Biochemist: The target is a DUF4279 domain-containing protein from Calidithermus, possibly just one domain of it: MRVRAGLEVRLLKALDPERFSKVVGLWPTRARRKGEDGAETALWALETPWLEAPDPQDALRTLLEPLKAKAPLLAVLVEQKAVRVGFSCTVEAAGATSLELDPDALALLARLEAAVRLELRPAPAPDPLGRPLN

The starting nanobody, numbered sequentially along its chain, is: QVQLVESGGGLVQAGGSLRLSCAASGYLSDDYAIGWFRQAPGKEREGVAAMDLKYGVKLYADSVKGRFTISRDKGKNTVYLQMDSLKPEDTATYYCAAMRYLLDFNNPDQWGQGTQVTVSS

The two are predicted to dock like this:
Amino acid sequence: MRVRAGLEVRLLKALDPERFSKVVGLWPTRARRKGEDGAETALWALETPWLEAPDPQDALRTLLEPLKAKAPLLAVLVEQKAVRVGFSCTVEAAGATSLELDPDALALLARLEAAVRLELRPAPAPDPLGRPLN
Amino acid sequence: QVQLVESGGGLVQAGGSLRLSCAASGYLSDDYAIGWFRQAPGKEREGVAAMDLKYGVKLYADSVKGRFTISRDKGKNTVYLQMDSLKPEDTATYYCAAMRYLLDFNNPDQWGQGTQVTVSS
Repeated sequence: MRVRAGLEVRLLKALDPERFSKVVGLWPTRARRKGEDGAETALWALETPWLEAPDPQDALRTLLEPLKAKAPLLAVLVEQKAVRVGFSCTVEAAGATSLELDPDALALLARLEAAVRLELRPAPAPDPLGRPLN
Repeated sequence: QVQLVESGGGLVQAGGSLRLSCAASGYLSDDYAIGWFRQAPGKEREGVAAMDLKYGVKLYADSVKGRFTISRDKGKNTVYLQMDSLKPEDTATYYCAAMRYLLDFNNPDQWGQGTQVTVSS
């Protein structure tokens, strides 16, 4: 089973990705300035690689842990409409799976007024040419 | 503050196996993640595998997936890298490193001194 998660922050007003990174003390994996590639708003994103976790919720906690320390500042920026926050998580598993969000995760996401997108899908077939089957 | 000591390096033939150990001296909080990195002569250091100590979440470089396994012995305060199906291109100095969060994989706080792995054909 593998999990990929991301926090996407749309930067509103005159806030740019480099200034946002310095203010919050977190560095993005992907960023885009307003107007770049036709974008109407600047974007700052912190996205995980594919993670292997015993439980999908543990992978979420790994992403959300550093955000807990920054939640007061982020919540102020949300309240001032300086940013808009989205959260996404994709779980790939061989069989039926579920994702449980604990109360601390829900409280954090609600405090940030984050739009949440969850996707649970089957794992892709093993690559017959890329690695041993056994 | 913690100090990291790698061990288990050596010379091995292609197709062989080695197990690297990263022992932490001092207090190593479960809030840390431990990663393995390697550097071949004339190349940039690259990440190989990492895990967070609190949740057991793991990541691997594509070049080692299915061959390498990162694990922890909490009782011995030790993180391991099991390296199977070794190839000559795995030859490098291997370092363990500690970081505050798994997502800080590119900015470790502390490094070990390294252990040499040489894979002969």

Where do they meet?

Structural biologist: On a patch of target helices, loops and strands. The nanobody's CDR2 lies against the target's Pro49 to Ala53 loop and the helical stretch from Asp58 to Glu65, while CDR3 reaches Leu46, Thr48 and more of that helix. All structures and outcomes here are computed, not measured.

Biochemist: Is there any binding benefit from L102F, in CDR3?

Structural biologist: None, it's a large predicted liability. The binder's Leu102 rests on the target's Thr62, and the mutant has no reliable docked position. Perhaps a rigid ring is too bulky there.

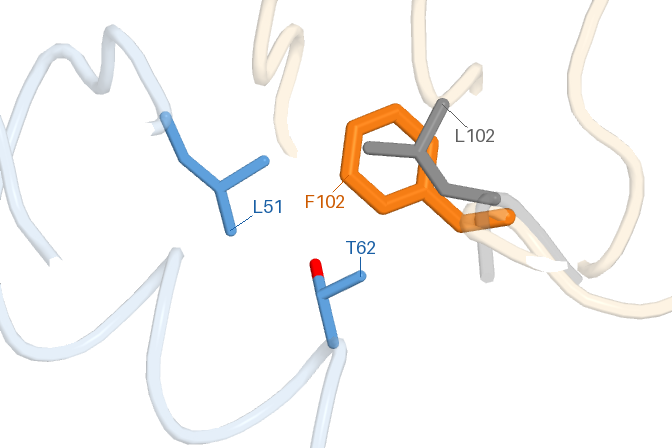
L102F overlaid on the earlier pose near Leu51 and Thr62, with the old side chain gray, the new one orange and target residues blue. In every panel, a dashed line is a polar contact in that particular model; the discussion ignores those that don't recur across predictions.

Biochemist: Would A33S in CDR1 with G56L in CDR2 hurt binding?

Structural biologist: No, likely no real effect. Neither residue at 33 holds a target contact, and leucine, like glycine, only grazes the target's Glu52 and Pro54. The binder's Asp52 loses its hydrogen bond to Thr62, apparently harmlessly.

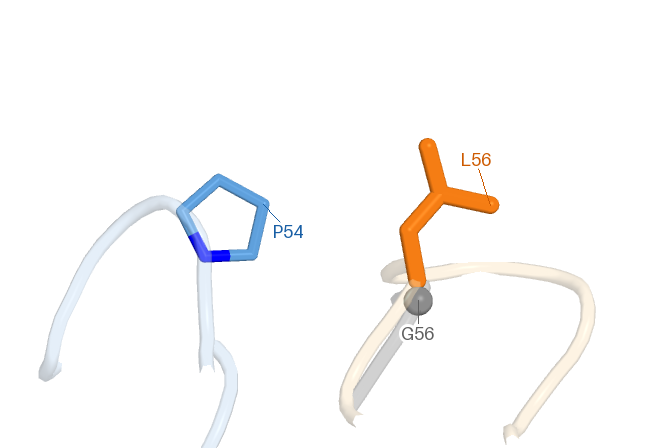
G56L beside the target's Pro54.

Biochemist: Do Y32R in CDR1 and F105W in CDR3 undermine what the starting design does well?

Structural biologist: No, they're predicted to build on it, and this becomes the working design. Neither position steadily touches the target, before or after. However, the binder's Arg100 gains a hydrogen bond to the target's Gly25 backbone, while nearing the like-charged Lys70. The pair may reposition CDR3, but I can't credit either edit alone.

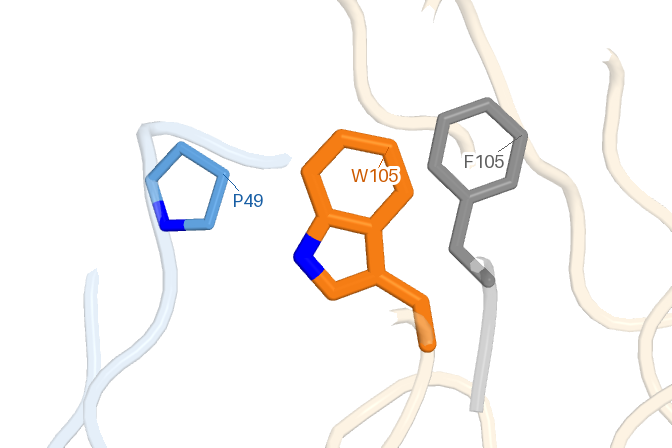
F105W near the target's Pro49.

Biochemist: Does D52L, in CDR2, make it stick better?

Structural biologist: No, predicted binding is far worse, with no convincing pose. Leucine can't make aspartate's hydrogen bond to the target's Thr62. Since that bond disappears harmlessly in an earlier mutant, I suspect crowding or altered loop shape also matters.

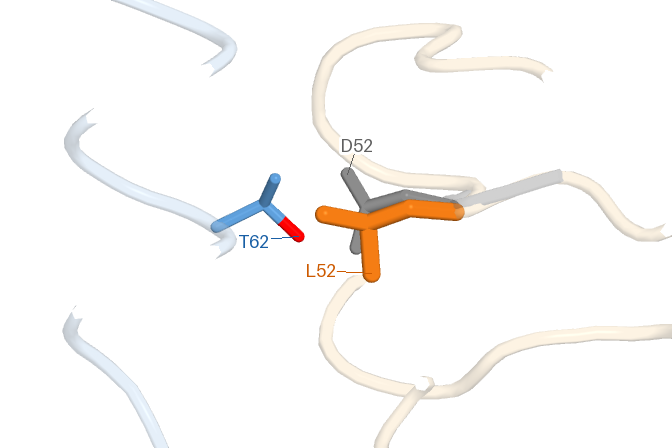
D52L overlaid on the earlier pose, beside the target's Thr62.

Biochemist: Do Y55R and Y101V improve binding, or are they a liability?

Structural biologist: A predicted liability. Tyr55 lies against the target's Asp58, Arg61 and Thr62. Arginine loses Thr62 and forms a salt bridge with Glu65, but sits near positive Arg61. Tyr101 covers the target's Leu26, Glu65 and Pro66, whereas valine keeps only Pro66. The binder's Arg100 also loses its hydrogen bond. Lost packing may outweigh the new charge pairing.

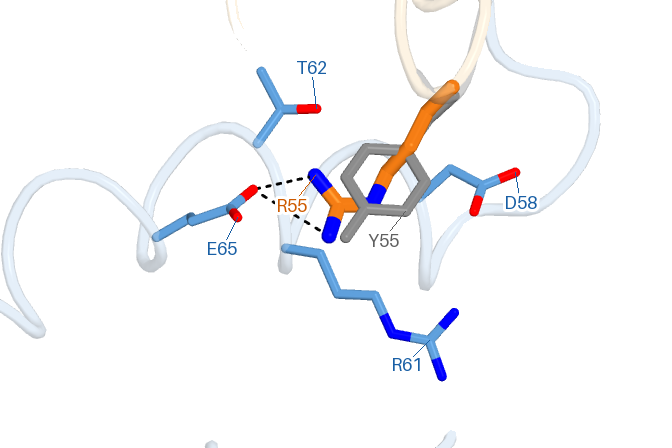
Y55R with the target's Asp58, Arg61, Thr62 and Glu65.

Biochemist: What's Y55S likely to do?

Structural biologist: Likely nothing. Serine trades the ring's packing for a hydrogen bond to the target's Thr62, and the pose shifts. The binder's Asp52 and Val57 lose contacts, but its Tyr60 gains a backbone hydrogen bond with Glu52 and packing against Pro54, which may compensate.

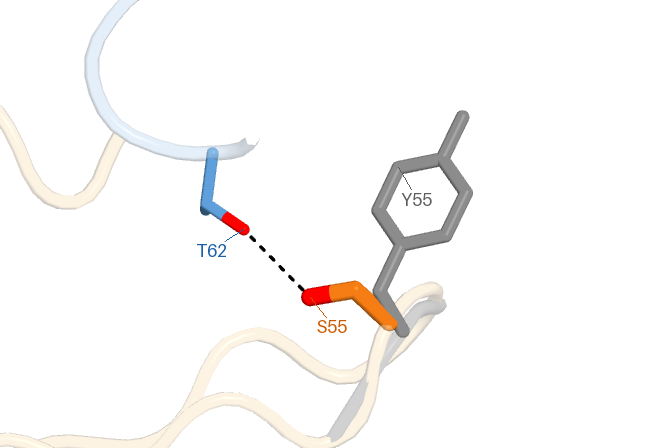
Y55S near the target's Thr62, with the old binder overlaid on the new pose.

Biochemist: Any benefit from R100S with W105F?

Structural biologist: None, they're a large predicted liability, leaving no dependable pose. Serine is probably too short for arginine's bond to the target's Gly25, and Trp105, despite having no steady target contact, may support CDR3. Either loss could be responsible.

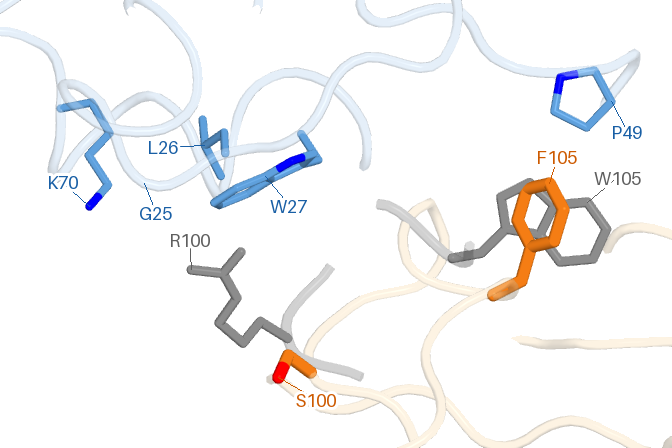
R100S and W105F with the target's Gly25, Leu26, Trp27, Pro49 and Lys70.

Biochemist: Would K58I with Y101N hurt?

Structural biologist: No, likely no real effect. The binder's residue 58 hydrogen-bonds to the target's Glu52 backbone to backbone, which isoleucine does too. Asn101 merely brushes Pro66, giving up tyrosine's broad coverage, and CDR2 loses some contacts. The contacts don't explain why that costs so little.

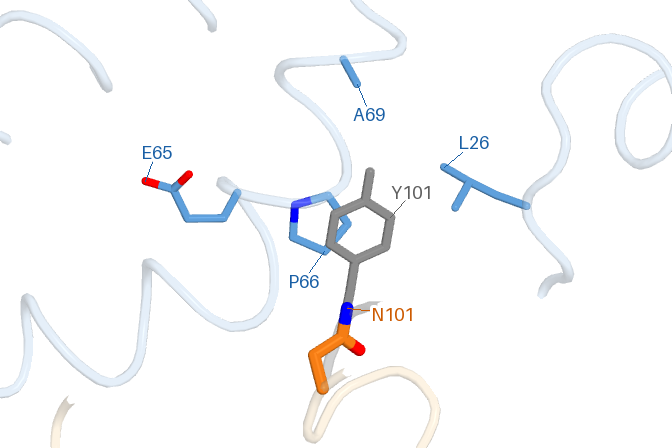
Y101N with the target's Leu26, Glu65, Pro66 and Ala69.

Biochemist: Do L102R and L103P undermine the working design?

Structural biologist: Yes, severely in the prediction, with no credible pose. Leu102 only skims the target here, but Leu103 nestles against its Leu46, Thr48, Leu63 and Pro66. Proline would shrink that hydrophobic contact and constrain the loop, while arginine adds charge next door. Their effects can't be separated.

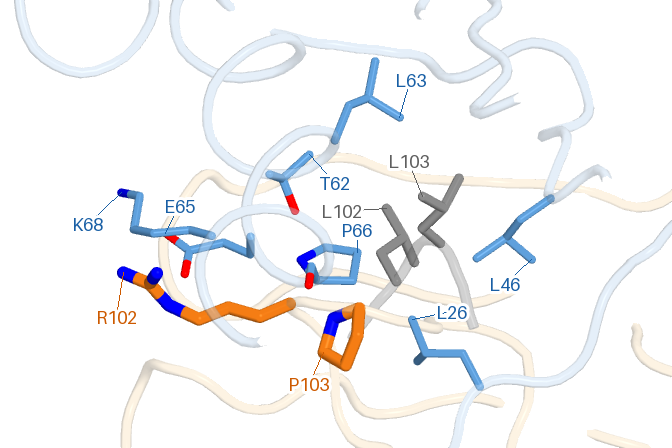
L102R and L103P overlaid on the earlier pose, near the target's Leu46, Thr62, Leu63 and Pro66.

Biochemist: Does Y55H make it stick better?

Structural biologist: No, predicted binding is worse. Histidine touches the same target residues as tyrosine: Asp58, Arg61 and Thr62. Its smaller, more polar ring may cover them less well, without the shift that serine brings.

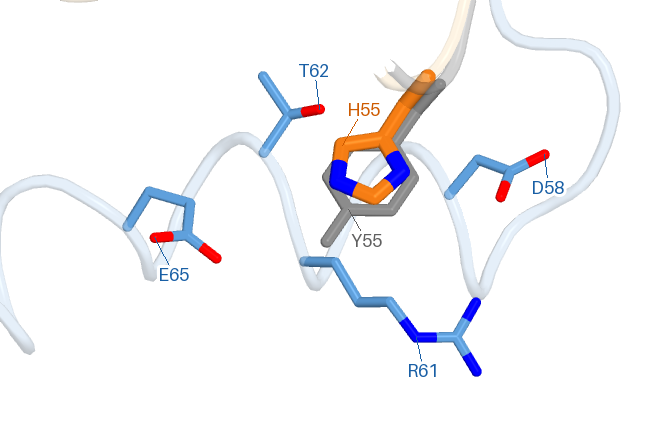
Y55H with the target's Asp58, Arg61, Thr62 and Glu65.

Biochemist: Is A33S with G56T an improvement or a liability?

Structural biologist: A predicted improvement, and both edits join the working design. Ser33 stays off the target, and Thr56, like glycine, just brushes its Glu52 and Pro54. The binder's Asp104 now rests on Leu26, suggesting an indirect effect. The earlier A33S mutant differs at 32 and 105 as well as 56, so threonine can't take sole credit.

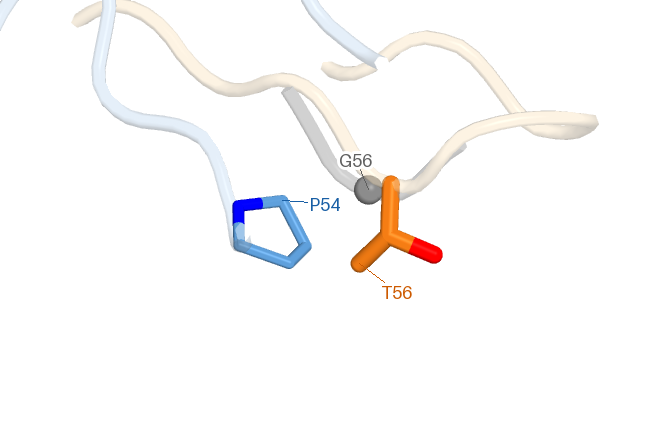
G56T beside the target's Pro54.

Biochemist: What's N106L, in CDR3, likely to do?

Structural biologist: Likely enhance binding, so it's carried forward. Neither side chain steadily contacts the target, and the binder's Leu103 even loses its contact with Thr48. The contacts don't explain the gain, though leucine might steady the loop.

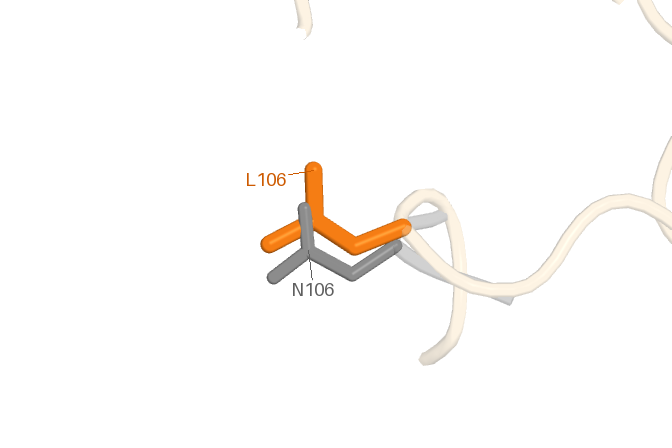
N106L, with no target residue close enough to draw.

Biochemist: Any benefit from K58L with D104T?

Structural biologist: None, they're a predicted liability. Leu58 keeps the backbone bond to the target's Glu52, but Thr104 only grazes Leu26 and Leu46, where aspartate sits firmly against Leu26. That loosening is a plausible cause, though neither edit appears alone.

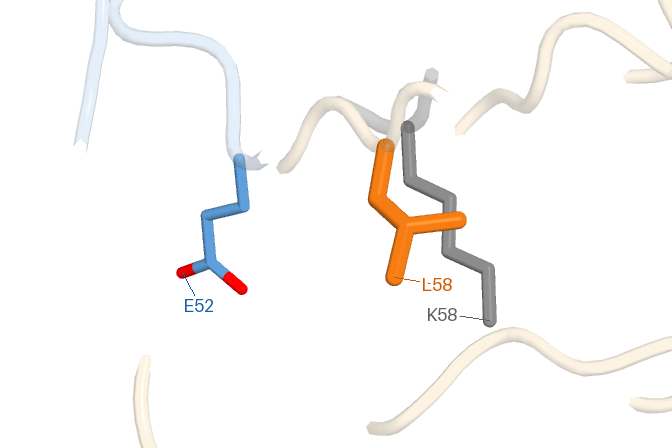
K58L beside the target's Glu52.

Biochemist: Would V57R with L59T hurt?

Structural biologist: Yes, they're predicted to hurt badly, and no trustworthy pose emerges. Val57 fits among the target's Leu51, Ala53, Asp58, Ala59 and Thr62, and Leu59 covers Pro49 and Leu51. A long charged side chain and a small polar one probably suit this largely nonpolar patch poorly.

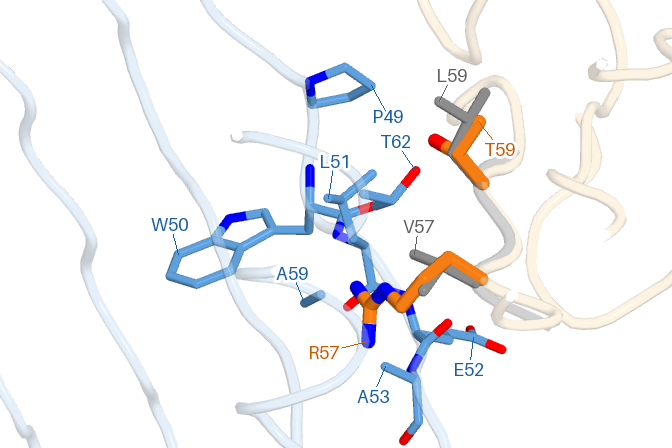
V57R and L59T overlaid on the earlier pose, near the target's Pro49, Leu51, Ala53, Ala59 and Thr62.

Biochemist: Do Y101K and D104G undermine the working design?

Structural biologist: Yes, heavily, by prediction. Lys101 forms a salt bridge with the target's Glu65 and keeps Pro66, but abandons Leu26 and Ala69. Gly104 also lets go of Leu26 and may make the loop floppier. Even another salt bridge to Glu65, from the binder's Lys54, doesn't rescue it.

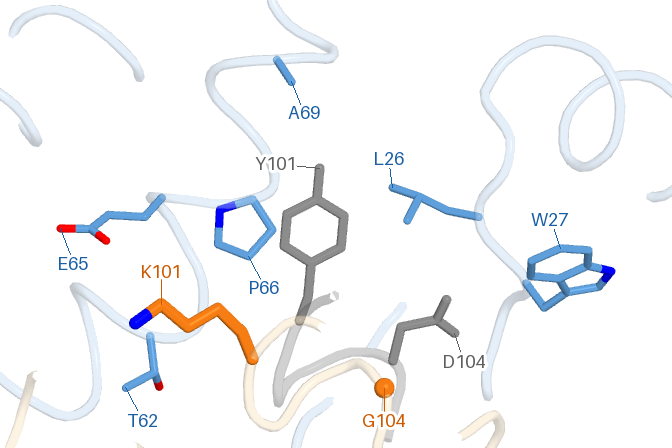
Y101K and D104G with the target's Leu26, Glu65, Pro66 and Ala69.

Biochemist: Does Y55Q make it stick better?

Structural biologist: No, predicted binding is far worse. Glutamine holds none of tyrosine's contacts with the target's Asp58, Arg61 and Thr62, and the binder's Val57 loses Thr62 too. It seems to offer neither the ring's packing nor serine's compensating hydrogen bond.

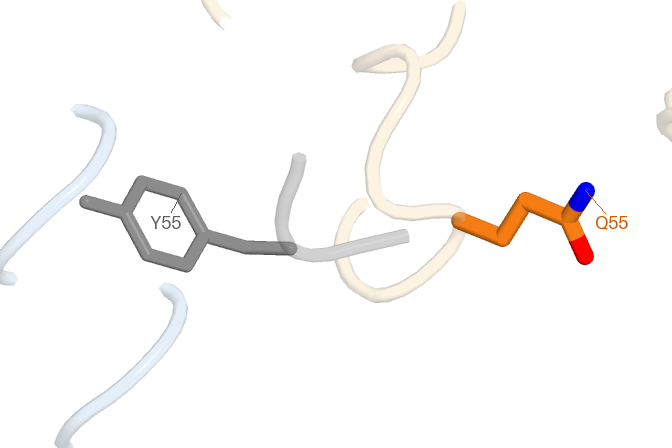
Y55Q with the old binder overlaid on the new pose, and no target residue close enough to draw.

Biochemist: Which design comes out best overall?

Structural biologist: The one carrying Y32R, A33S, G56T, F105W and N106L, predicted to bind far better than the start, with a confidently modelled interface: QVQLVESGGGLVQAGGSLRLSCAASGYLSDDRSIGWFRQAPGKEREGVAAMDLKYTVKLYADSVKGRFTISRDKGKNTVYLQMDSLKPEDTATYYCAAMRYLLDWLNPDQWGQGTQVTVSS

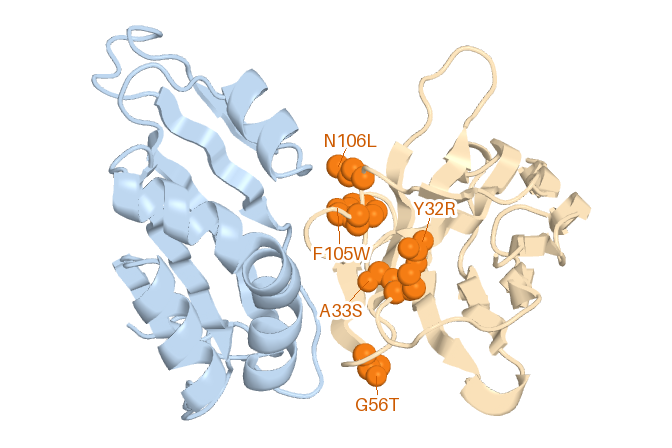
The final complex, with the target pale blue, the binder pale orange and changed side chains as orange spheres.

Biochemist: So what does this target want?

Structural biologist: The predictions favor nonpolar side chains at binder positions 57 and 59, over the target's Leu51, and at 103, against Leu46 and Pro66. They favor keeping Asp52 by Thr62, Asp104 by Leu26, Leu102 and probably Arg100. Position 58 bonds through its backbone, so its side chain looks less critical. Tyrosine suits 55 and 101, although serine at 55 and, alongside K58I, asparagine at 101 are tolerated.

The predicted gains come from positions with little direct contact, perhaps by shaping the loops. Avoid leucine at 52, phenylalanine at 102, histidine or glutamine at 55, and trading packing for salt bridges to Glu65.